The starting design was a 125-residue nanobody set against an ATPase from the TACK group, possibly a single domain of that protein.

Target sequence: MVVKVVKRNGSVEEFAREKLVTSILKTGSDLCTARELAEEVERHFAGRDEVKSEEIRSKVLELLKEKDVRLYENWIVYDRAVKKRL

Starting nanobody: QVQLVESGGGSVQAGGSLRLSCVASGDISDLDLLGWFRQAPGKEREGVAALDTFFDDIYYADSVKGRFTVSLDNAKNTVYLQMNSLKPEDTALYYCAADEYGGPGGLDPSEYKYWGQGTQVTVSA

Backbone model:
């Protein structure tokens, strides 16, 4: 059974690995790394019927930090530059 | 094909409020990034607020934080921008934008594939 992602607005979609790959690439990752991390996220949730989107975000960030803290910081810096600049 | 239509712009005095709406239509089932941008005459387009519905993230530019709120009515396929405590420097043409992919960079206009035509907001002193 395909894992379902439950969003905050209540909508449900099928887990799409390519969305994770694209998001990870935005951190400056090479494609091989982005694919490896996205696959690991998918494996982590493979036994679940449904997963909240926030759980996916947390896992992605955890793996980025473990793999290459610079990629993790690139994701967080984008958020800080946008959310925290006054 | 995605179409975005903004509405709700207008003129208001400083301190006032406006609510912008953006109705999305077409092949919209895969849009995970929804944002508001603005451009004043002679300036670069800048991000104002955005929603990442894949990761459930919300982004605000520092200049609008605490004054503007972005929200989504998924049933109506409509993104809202509630603008409170408006200032003359908020005067700009406001654009709705969307993209298929979430992640970092929600206020970076280069991350957005689809754009509306814009609605004018004018804030007088």
């Amino acid at each position: 059974m395909v894992v379902k992602v439950v969003k905050r607005n209540g909508s449900v979609e099928e887990f799409a690995r390519e969305k994770l790959v694209t998001s990870i690439l935005k951190t400056g990752s090479d494609l091989c790394t982005a694919r490896e991390l996205a696959e690991e996220v998918e494996r982590h949730f493979a036994g679940r019927d449904e997963v909240k989107s926030e759980e996916i975000r947390s896992k992605v960030l955890e793996l980025l930090k473990e793999k290459d803290v610079r990629l993790y910081e690139n994701w967080i810096v984008y958020d800080r530059a946008v959310k925290k600049r006054l | 094909q995605v179409q975005l239509v903004e509405s709700g712009g207008g003129s208001v005095q400083a301190g006032g409020s406006l609510r912008l709406s953006c109705v999305a239509s077409g092949d919209i089932s895969d849009l995970d990034l929804l944002g508001w941008f603005r451009q004043a005459p002679g300036k670069e387009r800048e991000g104002v607020a955005a929603l990442d519905t894949f990761f459930d993230d919300i982004y605000y530019a520092d200049s609008v934080k605490g004054r503007f709120t972005v929200s989504l009515d998924n049933a109506k396929n409509t993104v809202y921008l509630q603008m409170n405590s408006l200032k003359p420097e908020d005067t700009a043409l406001y654009y709705c934008a969307a993209d298929e992919y979430g992640g970092p960079g929600g206020l970076d206009p280069s991350e957005y594939k689809y754009w509306g035509q814009g609605t004018q907001v004018t804030v007088s002193a």

Every structure and binding verdict here was computed, and none was measured. Residues are numbered sequentially along each chain, not by an antibody scheme.

In the binder's CDR2, F54 and F55 rested against target K19, L20, S23, R57 and W75, while D57 paired with target R57 and Y59 hydrogen-bonded to target D79. CDR3 gathered around target K26, and D32 in CDR1 formed salt bridges with target K7 and K19. Each variant was built on the best design so far, called the working design.

The first variant carried Y101H in CDR3, where the tyrosine lay against target K19 and T22 and hydrogen-bonded through its backbone to K26. Its predicted binding paralleled that of the working design, which stayed unchanged. Histidine kept the T22 and K26 contacts but left K19, and the pose shifted, suggesting that the tyrosine ring was dispensable.

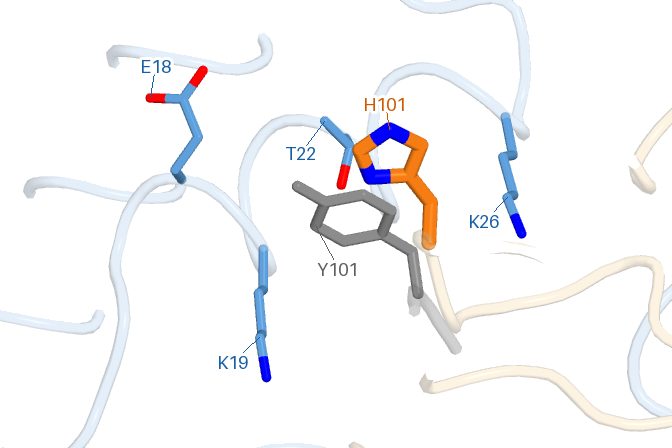
Y101H beside target E18, K19, T22 and K26, with the old side chain gray, the new one orange and target residues blue. Dashes in these pictures mark polar contacts in a single prediction; a bond that most other predictions lack is treated as absent in the text.

I58S replaced a CDR2 isoleucine that only grazed target K83. With it introduced, modelled binding stayed about the same, and it was not kept. Serine just brushed target V82, so the position probably contributed little with either side chain.

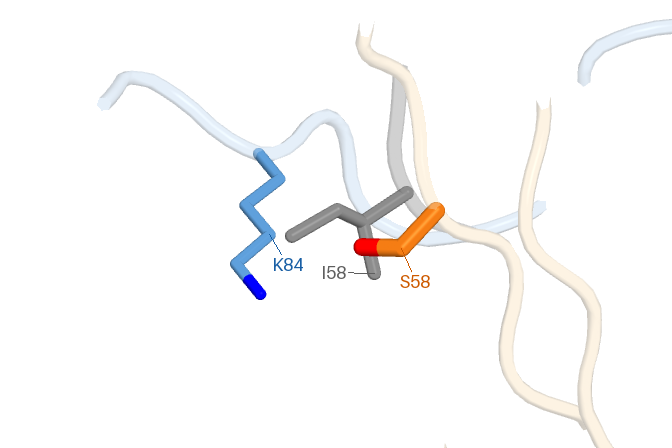
I58S near target K84.

G103L placed leucine at a CDR3 glycine in faint contact with target S23, K26 and W75. The computed verdict was unfavorable. The variant could not be placed reliably on the target, leaving its contacts unknown. The loop may have lacked room for leucine, or needed a backbone shape that glycine adopts more easily.

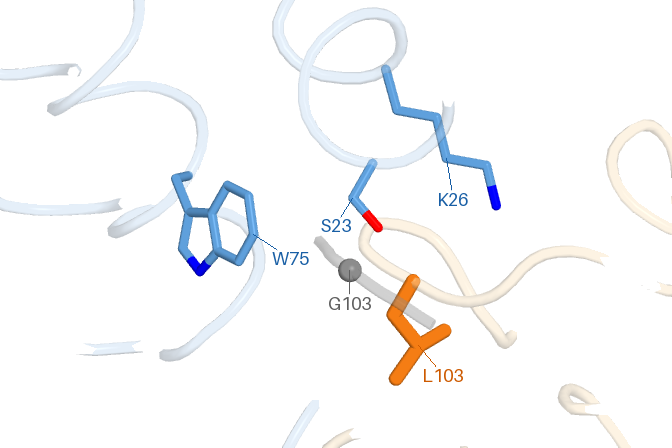
G103L with target S23, K26 and W75.

D32P and Y101L together changed the aspartate bridging target K7 and K19 and the tyrosine lying on target K19 and T22. This variant underperformed the working design in predicted binding and gave no trustworthy pose. Proline removes a charge and restricts the backbone, but the leucine could also have been responsible.

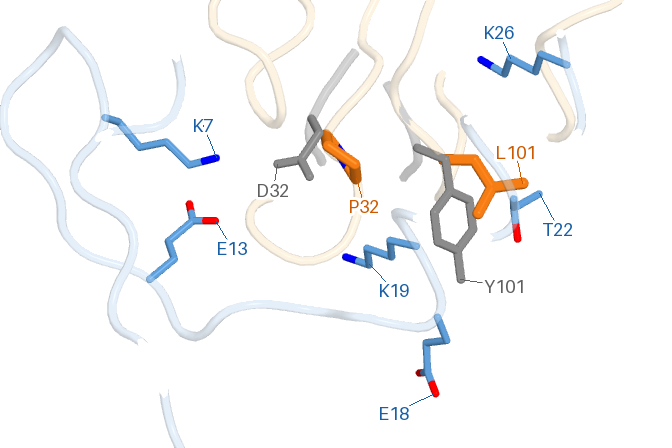
Y101L and D32P among target K7, E13, E18, K19, T22 and K26.

T53G and G102R altered a CDR2 threonine at the edge of target K7 and a CDR3 glycine whose backbone hydrogen-bonded to target S23 and K26. With both introduced, binding was expected to stay about level, and neither was retained. In a shifted pose, the backbone of binder G53 bonded to K7, while R102 only skimmed the target. Gains and losses may have cancelled.

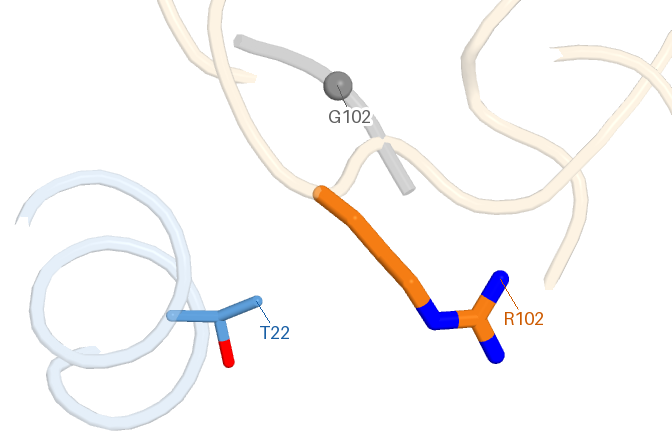
G102R near target T22, with the old binder laid onto the new pose.

G103D and L107R put charges at the glycine near target S23, K26 and W75 and at a leucine resting on target V82. For this pair, the predicted verdict was unfavorable. No dependable pose emerged. The result fitted a preference for glycine at 103, although the arginine's effect could not be separated.

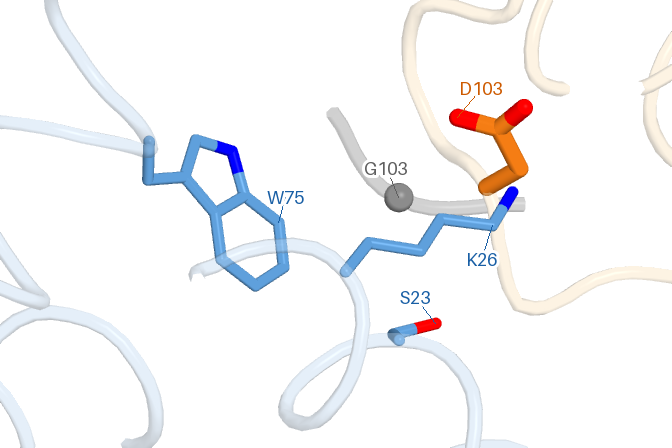
G103D near target S23, K26 and W75, with the variant laid onto the earlier design's pose.

D32E lengthened the acidic side chain that paired with target K7 and K19, close to the like charge of target E13. Its modelled binding roughly matched the working design's, so aspartate stayed. Glutamate kept the K19 salt bridge and remained near E13 but lost K7, which suggested that the K7 bridge was not essential.

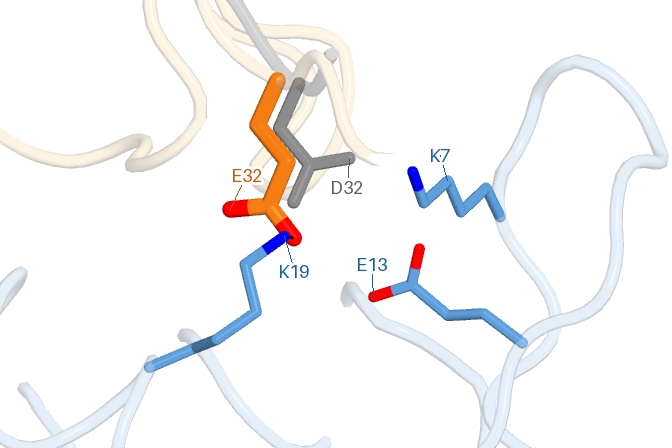
D32E with target K7, E13 and K19.

P104D replaced a CDR3 proline nestled against target K26, W75 and Y78. When it was introduced, predicted binding weakened, and the binder's placement became uncertain. Proline stiffens a loop and offers a nonpolar ring to aromatic neighbors, and aspartate probably served neither purpose.

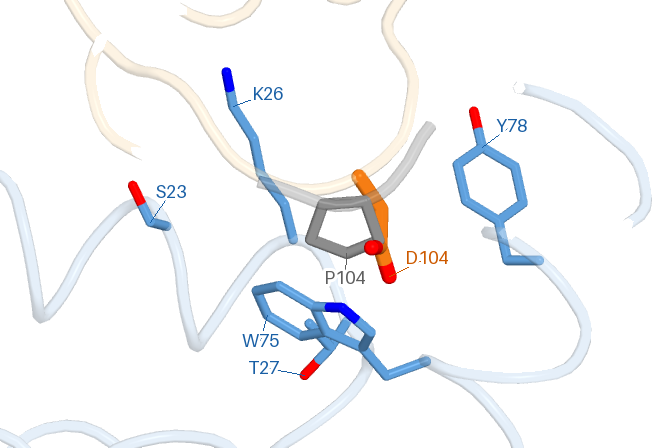
P104D among target S23, K26, T27, W75 and Y78.

D108R reversed the charge of a CDR3 residue that had no lasting contact with the target. Here the computed verdict was favorable, and the variant became the working design. Arginine lay against target Y78, and the backbone of binder F54 gained a hydrogen bond to target K7. Arginine's length and flat guanidinium group suit aromatic rings, so it plausibly extended the interface.

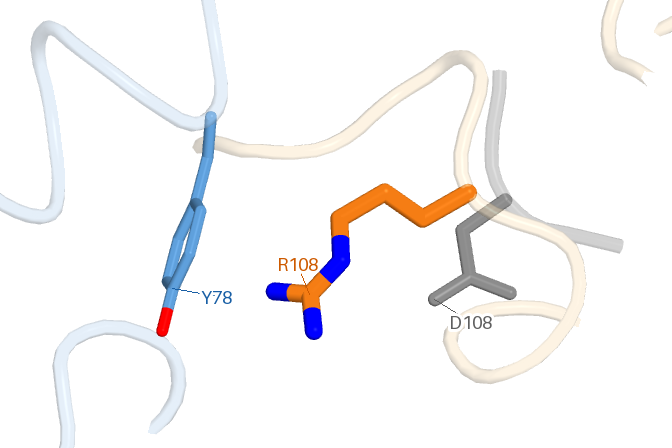
D108R beside target Y78.

D32N removed the charge from the aspartate that now leaned on target K19 and formed a salt bridge with it. The variant fell short of the working design in predicted binding. Asparagine made only glancing contact with target K7, E13 and K19, and binder F54 and I58 lost backbone hydrogen bonds. Giving up the hold on K19 with nothing in its place was a likely cause.

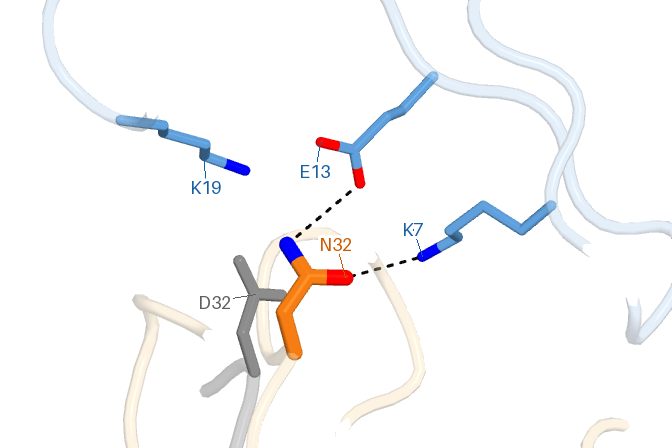
D32N with target K7, E13 and K19.

Y101D and G102P changed neighbors whose backbones both bonded to target K26. The tyrosine also touched target K19 and T22, and the glycine bonded to target S23. With the pair introduced, modelled binding improved, and both were carried forward. D101 kept T22, P102 settled against K19, both K26 bonds survived, and binder D30 and E100 gained backbone bonds to K19. Proline may have steadied the loop while aspartate suited the nearby lysines, but neither was tested alone.

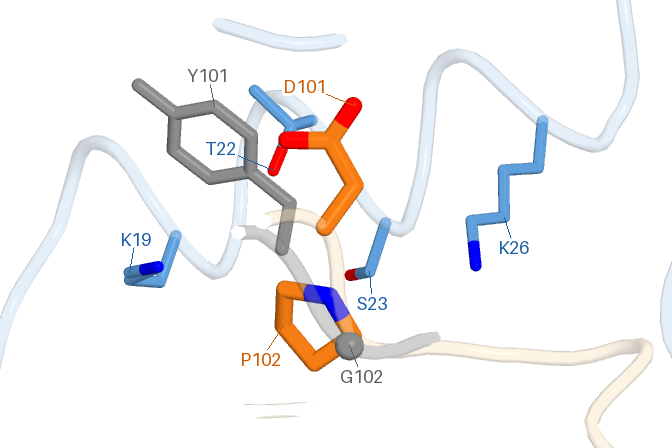
Y101D and G102P with target K19, T22, S23 and K26.

Y59D and D101E replaced the tyrosine that touched and hydrogen-bonded to target D79 and the aspartate contacting target T22 and K26. The predicted verdict was strongly unfavorable. The pose shifted, D59 held no stable contact, and E101 hydrogen-bonded to T22 but lost the K26 bond. Repulsion between binder D59 and target D79 was a plausible contributor, alongside the change in CDR3.

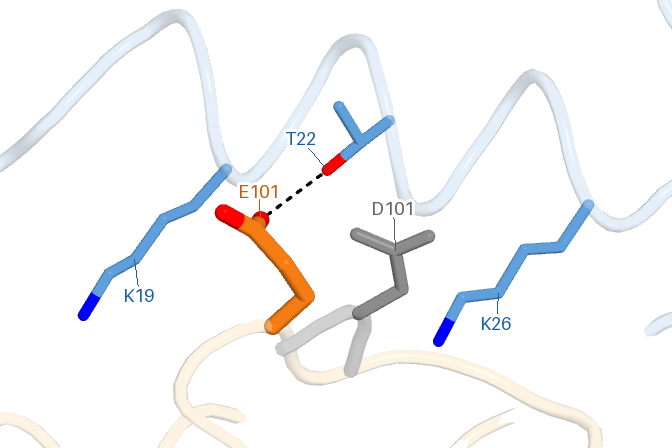
D101E near target K19, T22 and K26.

D32S and S110P changed the aspartate paired with target K19 and a CDR3 serine that scarcely reached target Y78. This variant outperformed the working design in computed binding and took its place. S32 hydrogen-bonded to K19, while P110 had no regular target contact. Binder F54 gained contacts with target F15 and A16 and a backbone bond to target S53. A charge at 32 thus seemed unnecessary here, though the gain could have come from proline shaping CDR3.

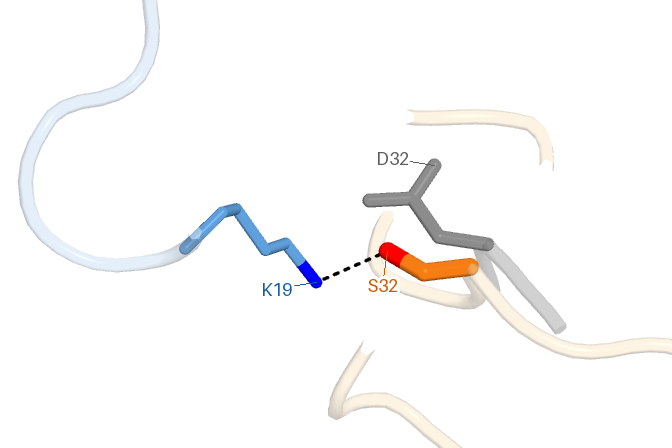
D32S beside target K19.

P102D and G103S altered the proline contacting target K19 and K26 and the glycine lightly touching target S23, K26, W75 and D79. Once they were introduced, predicted binding weakened sharply. D102 hydrogen-bonded to S23 but left K19, S103 pressed against K26, and binder F54 lost its recently gained contacts. A looser loop, crowding at 103, or both may have disturbed the seating of CDR2.

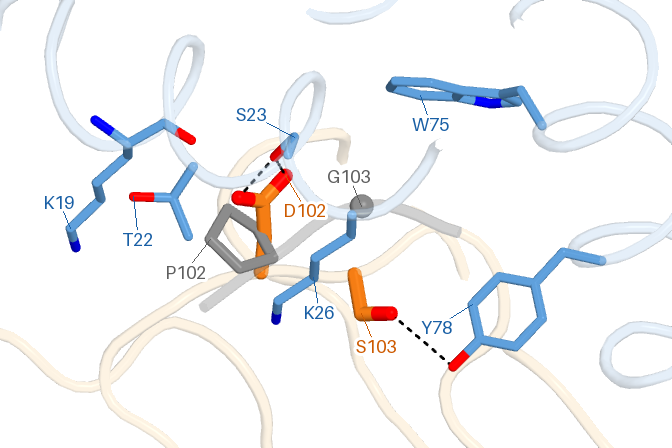
P102D and G103S among target K19, T22, S23, K26, W75 and Y78.

D101S and G103A changed the aspartate on target T22 and K26 and added a methyl group to the same glycine. The modelled verdict was heavily unfavorable. S101 kept both contacts and added a hydrogen bond to T22, while A103 met K26, so the local contacts did not explain the drop. Binder F54 again lost target F15 and S53. Every variant with a side chain at 103 had fared worse, which implicated alanine, although the lost charge at 101 could also have mattered.

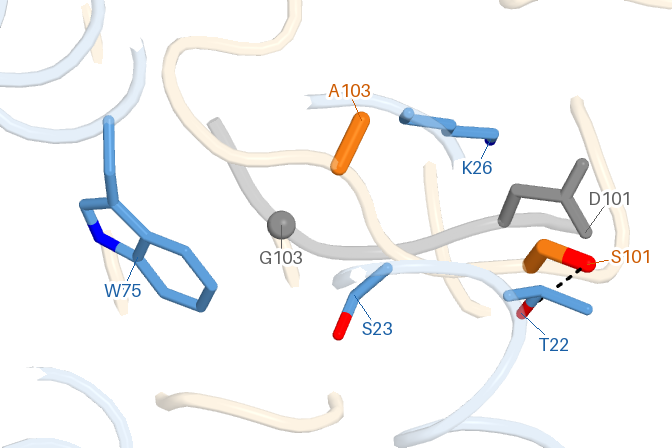
D101S and G103A with target T22, S23, K26 and W75.

S32N and E111K replaced the serine bonded to target K19 and a CDR3 glutamate that formed a salt bridge with target K26 and a hydrogen bond with target Y78. The variant's predicted binding fell far below the working design's. N32 still bonded to K19, but K111 hardly met K26, and binder residues 101, 102 and 104 all lost their backbone bonds to that lysine. Binder D101 formed a salt bridge with it instead. The charge reversal probably disrupted this network, though asparagine may have shared the cost.

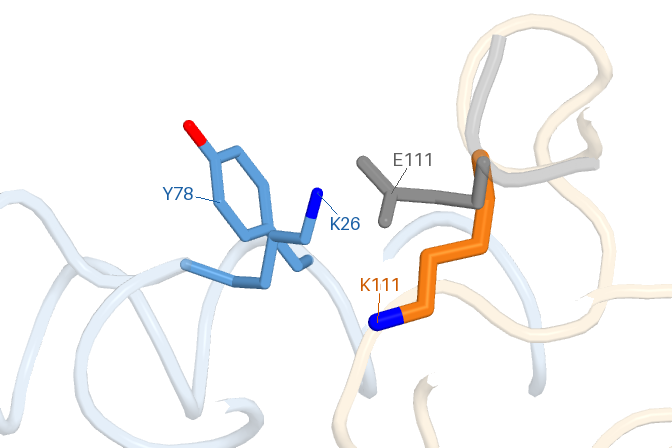
E111K beside target K26 and Y78.

P102M and P104G removed two prolines whose backbones bonded to target K26, the first resting on target K19 and the second on target K26, W75, Y78 and D79. With both introduced, binding was expected to weaken greatly. The complex could not be modelled with any certainty. Added flexibility and the loss of the rings' fit were reasonable explanations.

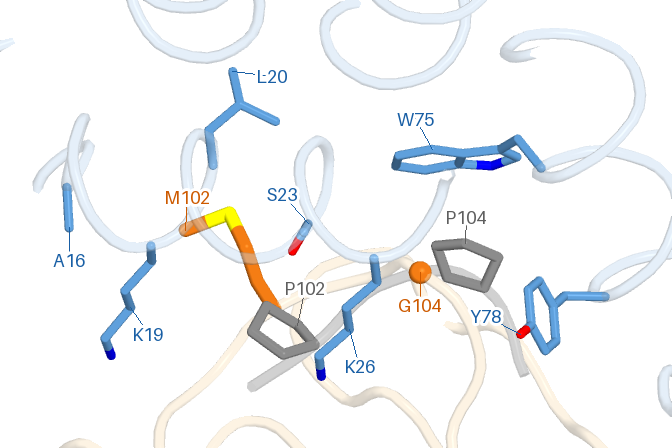
P104G and P102M among target A16, K19, L20, S23, K26, W75 and Y78.

T53S and Y59N changed the threonine whose backbone bonded to target K7 and the tyrosine engaging target D79. For these substitutions, the computed verdict was unfavorable. The new serine preserved the K7 bond, whereas N59 barely reached D79, and binder D57 now sat near that like charge. Loss of the tyrosine's reach seemed the likelier cause, though it was not isolated.

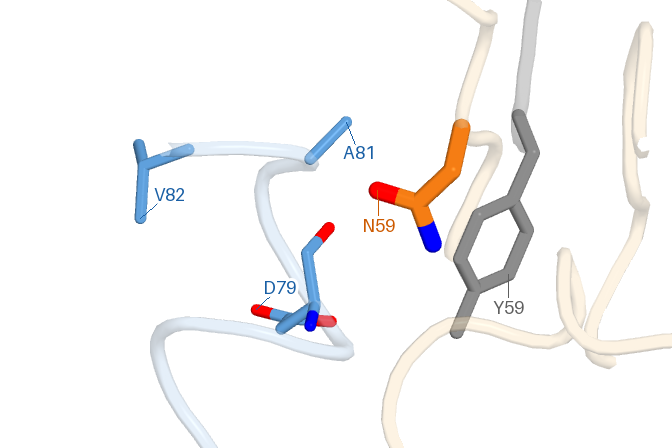
Y59N near target D79, A81 and V82.

The best design overall carried D32S, Y101D, G102P, D108R and S110P. Its predicted binding was far better than the starting design's, and its interface was modelled with confidence.

Final nanobody: QVQLVESGGGSVQAGGSLRLSCVASGDISDLSLLGWFRQAPGKEREGVAALDTFFDDIYYADSVKGRFTVSLDNAKNTVYLQMNSLKPEDTALYYCAADEDPGPGGLRPPEYKYWGQGTQVTVSA

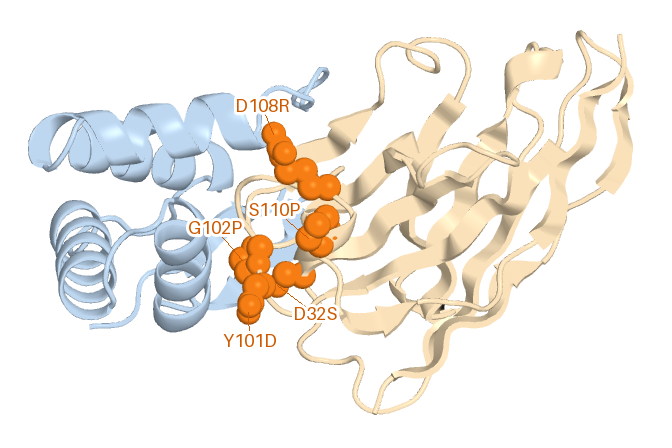
The whole final complex, with the target pale blue, the binder pale orange and the side chains that differ from the start as orange spheres.

The predictions favored a binder that surrounded the target's lysines with polar partners and covered the nonpolar surfaces beside them. Target K26 was held by the acidic binder E111 and the backbones of D101, P102 and P104. Target K19 was met by binder D30, S32, E100 and P102. Position 32 accommodated either acid or, alongside S110P, serine, whereas variants with asparagine or proline there fared worse.

In CDR2, the aromatic F54 and F55 covered the surface around target L20, while D56 bonded to target R8 and S53, and D57 paired with target R57 and R85. These binder positions were never varied, so their importance was inferred from contacts alone. The predictions also favored tyrosine at binder position 59 to reach target D79, arginine at 108 to lie against target Y78, and a proline-glycine-proline stretch at 102 to 104. They argued against a side chain at 103 or an acid at 104 and, on the evidence of paired substitutions, against a short polar residue at 59 or a positive charge at 111.